# Edits to a minibinder against a Nectriaceae Y3-like protein

The starting design is an 80-residue minibinder that lays its first strand along a strand of the target, a glycan binding protein Y3-like domain-containing protein from Nectriaceae. All structures here are models, and every effect on binding is a prediction drawn from them.

Target: MRLSQVFLPSLAASVVSAGCYDAGIPWGDFKDFAKGEIARLCNDGTLSGSFVRNEYKIACFNMGDSKVDLRVQADGLGPLPDGQSAQVSASNCIDYLSREVNGCERGGASNYDFPDTGHIKFVADPNQGHCA

Starting design: QPLSRSEQDQLVERLADLLQKAGLSFSIRRQDGGDDDDWYLVIYYDAGDDDDDDDGGGSRRRVEFRLSVDEVQALVRLLQ

Binder Phe26 and Ile28 form backbone hydrogen bonds with target Ile58 and Tyr56. In the preceding loop, Gly23 and Leu24 meet target Ala132, while Ser25 rests on target Ala59 and hydrogen-bonds to the Cys60 backbone. From the first helix, Ala16 touches target Tyr56, Gln20 lies against Ile58 and Asp69, and Asp17 forms a salt bridge with Arg71.

Each mutant is built from and compared with the reference, the best design so far, initially the starting design.

## V12I, E13D and S25G

Together, V12I, E13D and S25G send predicted binding sharply downward. The mutant cannot be placed reliably on the target. Binder Val12 and Glu13 only graze target Tyr56, whereas Ser25 sits against Ala59 and Cys60. Glycine may loosen that loop, but the edits are not tested separately.

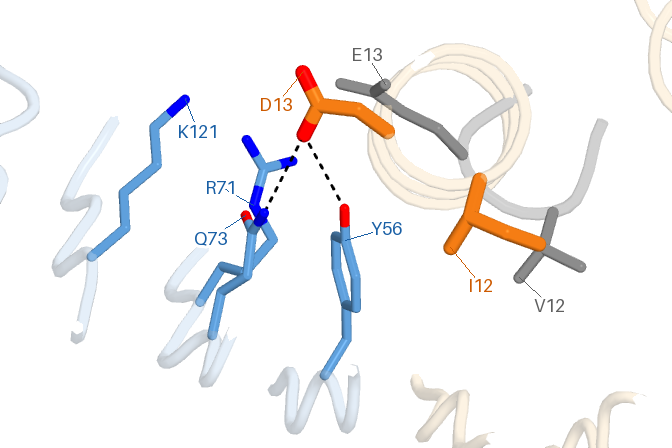
E13D and V12I near target Tyr56, Arg71, Gln73 and Lys121, with old side chains gray, new ones orange and target residues blue. Throughout, dashed lines are the polar contacts of just the one model drawn; some don't hold up in repeat predictions, and the text doesn't count them.

## E13R

With E13R, predicted affinity stays about where it was. The longer arginine lies against target Tyr56 and hydrogen-bonds to it, and binder Tyr44 reaches target Thr46. However, binder Asp17 loses its salt bridge to Arg71, so gains and losses may cancel.

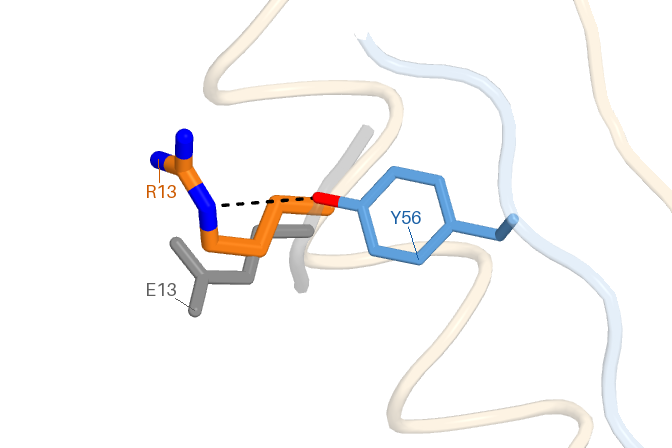
E13R beside target Tyr56.

## L24A

Should the binder carry L24A, its affinity is expected to fall. Leucine covers target Ala132, which the smaller alanine hardly reaches. Binder Gln20 also leaves Ile58 and the Asp17 salt bridge opens, although Tyr44 gains target Thr46. Leucine's nonpolar bulk probably helps seat both the loop and the adjoining helix.

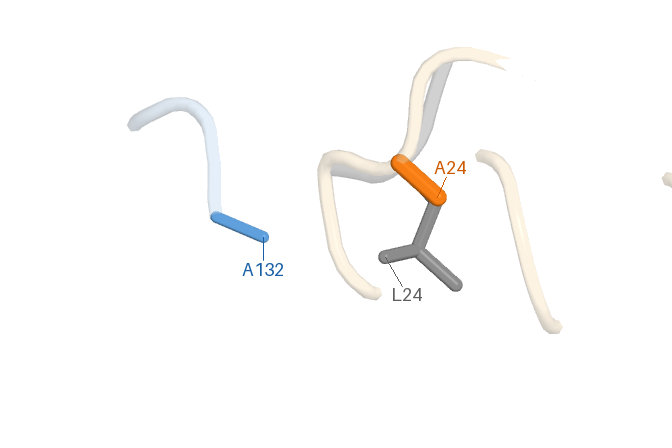
L24A beside target Ala132.

## S25W

For S25W, the predicted change in binding is steeply downward. No dependable bound arrangement emerges. Serine fits against target Ala59 and bonds to the Cys60 backbone, and an indole ring is probably too large for that space.

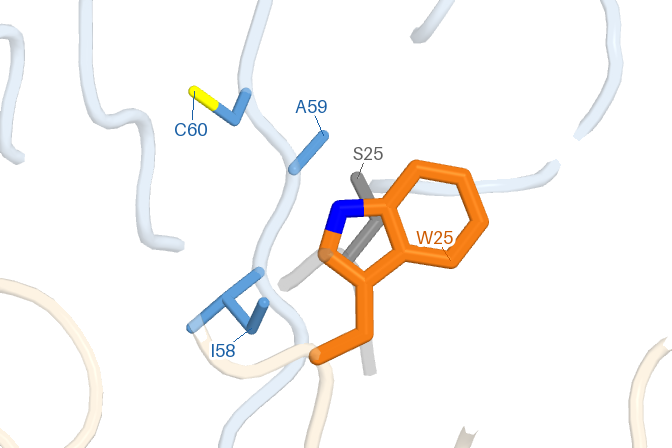
S25W with target Ile58, Ala59 and Cys60.

## Q20F, G23T and F26I

With Q20F, G23T and F26I, modeled affinity drops greatly. The binding pose becomes uncertain. Phenylalanine lacks glutamine's polar amide near target Lys67 and Asp69, threonine restricts the loop backbone that bonds to Ala132, and isoleucine reshapes the contact with Ile58. Any of these could be responsible.

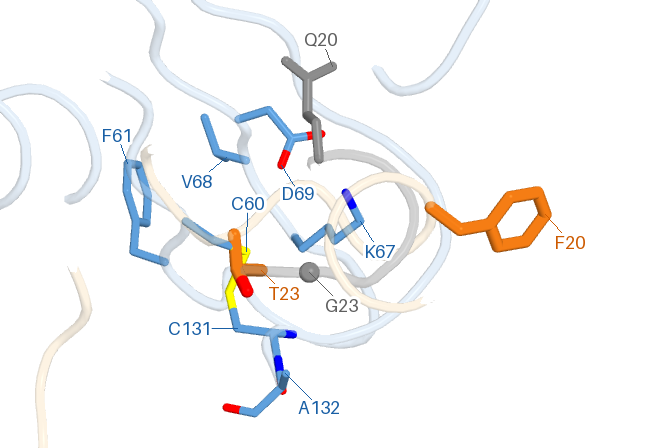
Q20F and G23T, laid onto the earlier pose, with target Cys60, Phe61, Lys67, Val68, Asp69, Cys131 and Ala132.

## S25T

If the binder carries S25T, its predicted affinity rises. Like serine, threonine rests on target Ala59 and hydrogen-bonds to the Cys60 backbone. Since the partners are unchanged, the added methyl group may fill the space better or steady the backbone entering the strand. This mutant becomes the reference.

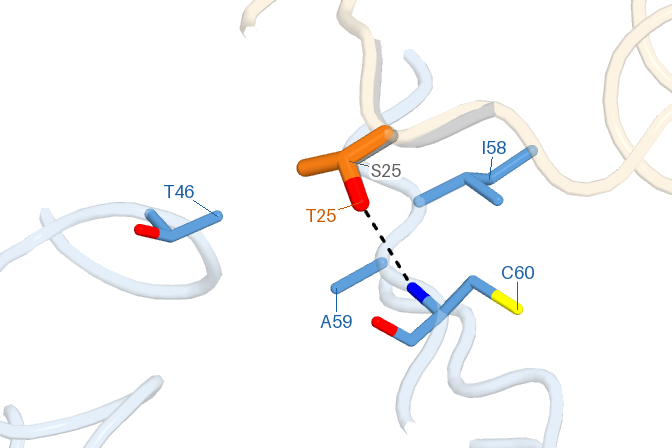
S25T with target Thr46, Ile58, Ala59 and Cys60.

## D9Q, E13Q and R60L

D9Q, E13Q and R60L move predicted binding downward. In the new reference, binder Arg60 forms a salt bridge with target Asp44 and a hydrogen bond with Thr46, neither of which leucine can make. Gln9 gives up aspartate's hydrogen bond to target Asn54, and both new glutamines bond to Tyr56. Binder Asp17 and Gln20 also release Arg71. The polar losses appear to outweigh the gains.

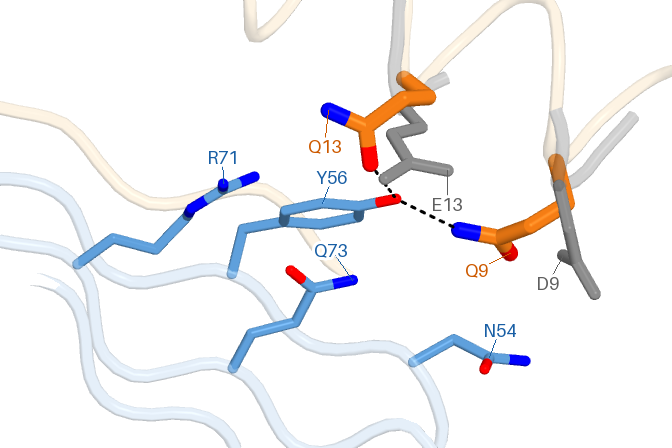
E13Q and D9Q with target Asn54, Tyr56, Arg71 and Gln73.

## L78A

With L78A, computed affinity is essentially unchanged. This position in the binder's second helix makes no lasting contact with the target as either leucine or alanine.

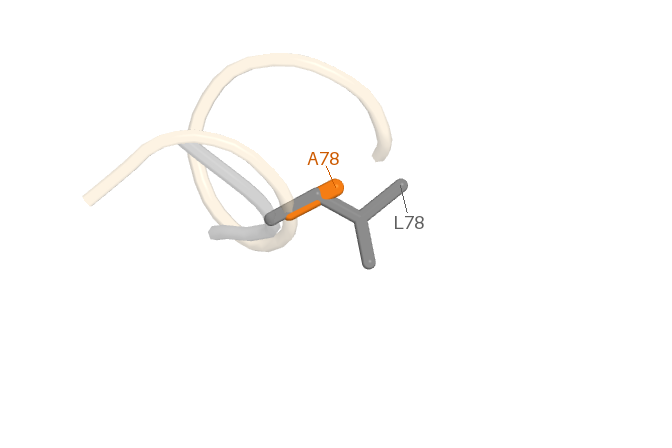
L78A, with no target residue close enough to draw.

## A22Q, F26L and G57A

Should the binder carry A22Q, F26L and G57A, its affinity is predicted to hold steady. Leu26 keeps phenylalanine's backbone bonding and nonpolar contact with target Ile58, so a ring seems unnecessary. Gln22 merely brushes target His130 and Ala132, and binder Ala57 stays clear. The Gln20 bond to target Arg71 and the Arg60 bridge to Asp44 disappear at no evident cost.

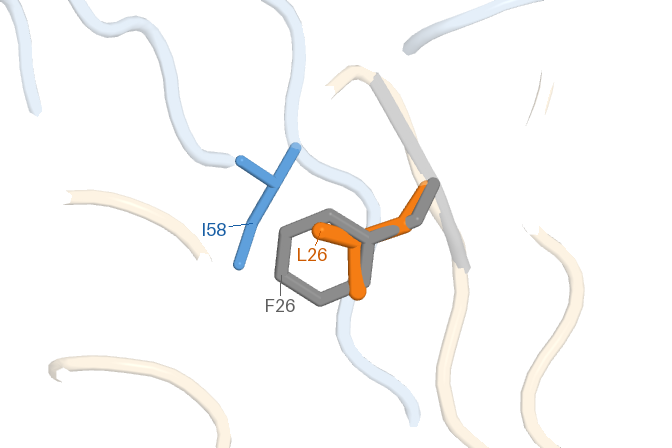
F26L beside target Ile58.

## T25Y

For T25Y, predicted binding turns sharply downward. The model no longer settles on a trustworthy pose. As with tryptophan, the likely cause is a ring too bulky for the spot by target Ala59 and Cys60, where a small hydroxyl-bearing side chain fits.

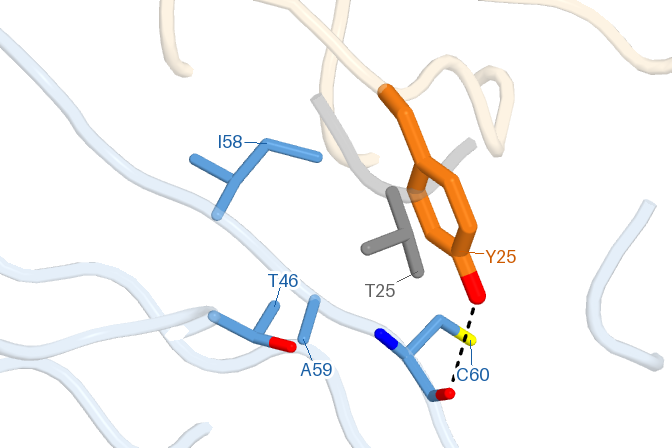
T25Y with target Thr46, Ile58, Ala59 and Cys60.

## K21M, A22Y and F26Y

With K21M, A22Y and F26Y, predicted affinity falls far. Met21 and Tyr22 remain marginal to the interface, and Tyr26 keeps its contacts with target Ile58. The losses lie nearby: binder Gln20 leaves Ile58 and Arg71, and Leu24 leaves Ala132. Added bulk or a poorly accommodated hydroxyl may shift the helix and loop, though no single edit can be blamed.

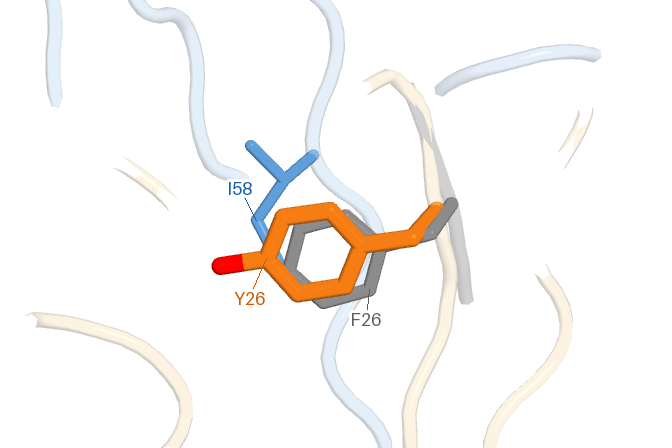
F26Y beside target Ile58.

## G57V

If the binder carries G57V, its modeled affinity stays much the same. Neither glycine nor valine at this binder loop position engages the target consistently.

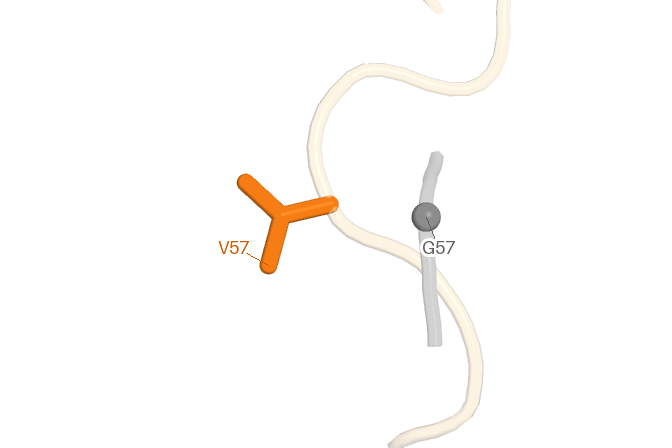
G57V, with the old binder laid onto the new pose and no target residue close enough to draw.

## D46P

D46P moves predicted binding in neither direction. Proline removes a charge and a backbone hydrogen-bond donor from the binder's second strand, but neither residue holds a contact with the target.

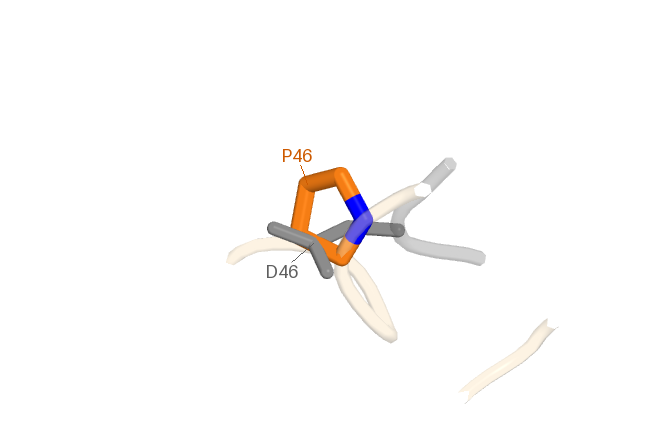
D46P, with no target residue near enough to show.

## A16V, K21R and R30P

With A16V, K21R and R30P, predicted affinity rises. Valine extends alanine's contact with target Tyr56 to Ile58, covering more nonpolar surface. Pro30 settles against target Arg53 and Asn54, where arginine had no stable partner. Arg21, like lysine, only skims target Lys67. Either new packing site could contribute, and all three edits pass into the reference.

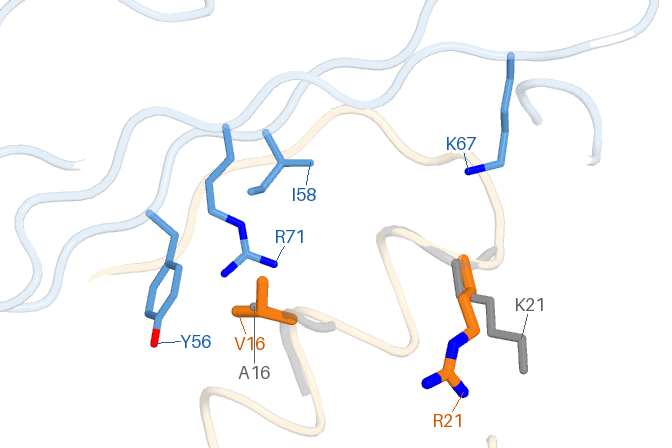
A16V and K21R with target Tyr56, Ile58, Lys67 and Arg71.

## Q20D, L24M and F26L

Should the binder carry Q20D, L24M and F26L, its affinity is expected to fall steeply. No reliable complex is modeled. F26L was tolerated earlier, which points toward the other edits or the combination. Aspartate is shorter than the glutamine that spans target Ile58, Lys67, Asp69 and Arg71, and Asp69 may repel it. Flexible methionine may also cover Ala132 less well than leucine.

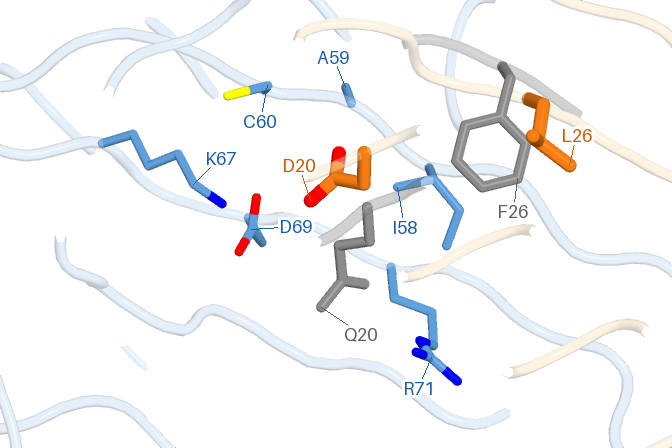
Q20D and F26L, laid onto the earlier pose, with target Ile58, Ala59, Cys60, Lys67, Asp69 and Arg71.

## E13A

For E13A, predicted binding shows no clear shift. Glutamate only grazes target Tyr56 and Arg71 in this reference, so shortening it removes little. Binder Asp17 and Gln20 lose their bonds to Arg71, which suggests those bonds are dispensable.

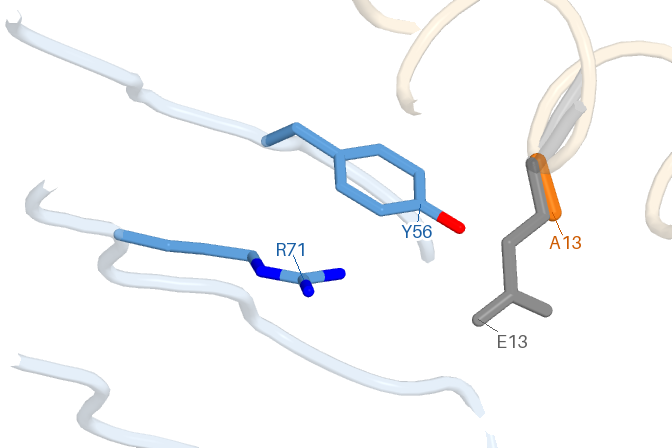
E13A near target Tyr56 and Arg71.

## S27T, I28K and P30Q

With S27T, I28K and P30Q, computed affinity falls. Thr27 still touches target Lys57, and Lys28 keeps its contacts with Tyr56 while adding a hydrogen bond to the Asn54 backbone. Gln30 loses proline's contacts, binder Val16 and Gln20 both leave Ile58, and the Asp17 salt bridge opens. A charge at position 28 may disturb the nonpolar packing, but its effect is not isolated.

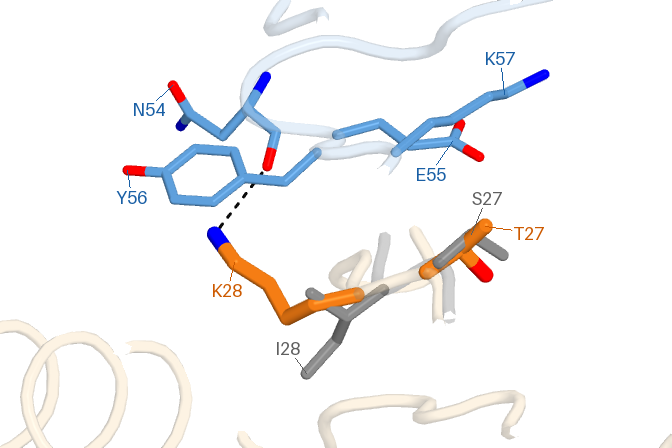
I28K and S27T with target Asn54, Glu55, Tyr56 and Lys57.

## I28L

If the binder carries I28L, its predicted affinity holds about level. Leucine preserves the backbone bonding to target Tyr56 but no longer presses against it. Binder Val12 moves into contact with Tyr56, perhaps compensating.

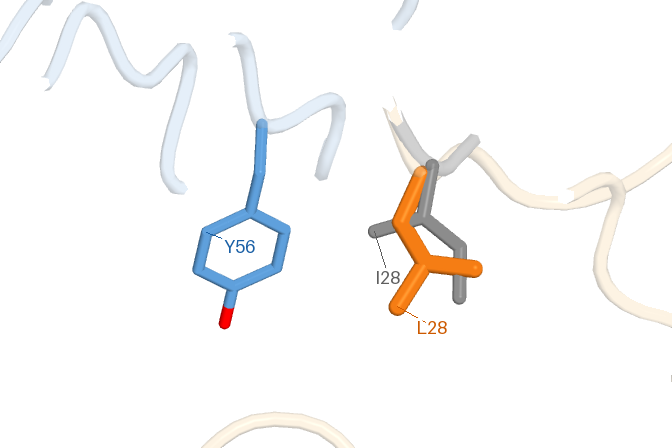
I28L beside target Tyr56.

## A22Q, P30R and Y40R

A22Q, P30R and Y40R leave predicted binding roughly unchanged. Restoring Arg30 forfeits proline's contacts with target Arg53 and Asn54, while binder Asp9 gains a hydrogen bond to Asn54. Gln22 stays peripheral, and binder position 40 stays off the target. Proline thus seems nonessential, hinting that Val16 mattered more in the earlier gain.

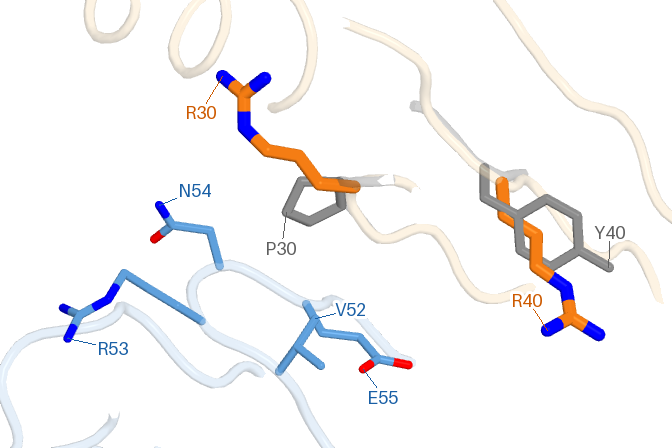
P30R and Y40R with target Val52, Arg53, Asn54 and Glu55.

## The final design

The best design overall carries S25T, A16V, K21R and R30P. It is predicted to bind better than the starting design, and its interface is modeled with confidence.

Final design: QPLSRSEQDQLVERLVDLLQRAGLTFSIRPQDGGDDDDWYLVIYYDAGDDDDDDDGGGSRRRVEFRLSVDEVQALVRLLQ

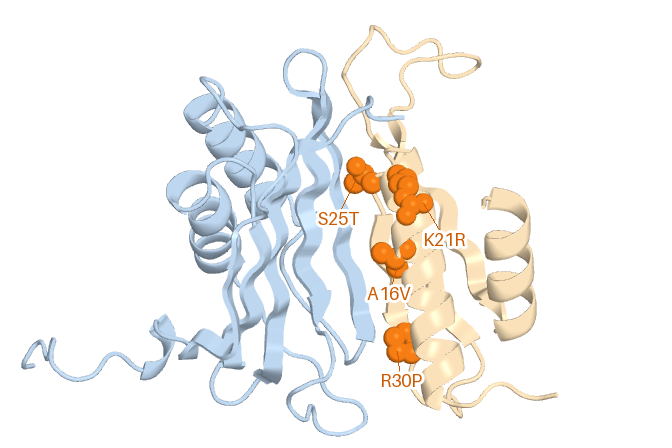
The final complex, with the target pale blue, the binder pale orange and side chains that differ from the start as orange spheres.

## What the target wants from a binder

The predictions favor a binder strand paired through Phe26 and Ile28 with target Ile58 and Tyr56, with nonpolar side chains at both positions. Leucine is tolerated at either, while mutants containing Tyr26, Ile26 or Lys28 fare worse, always alongside other edits.

The preceding loop appears most demanding. Position 25 favors a small hydroxyl-bearing residue against target Ala59 and Cys60, threonine over serine, and large aromatic rings should be avoided there. Position 24 favors leucine over alanine against target Ala132, and Gly23 is best kept.

On the helix, the models favor Gln20 and a compact nonpolar residue such as valine at position 16. Every mutant in which Gln20 is replaced or seen to leave target Ile58 has weaker predicted binding. The bonds to target Arg71 and Asp44, by contrast, can be lost without clear penalty. Position 13 accepts arginine or alanine, and the substitutions tried at binder positions 46, 57 and 78, away from the interface, bring no predicted gain.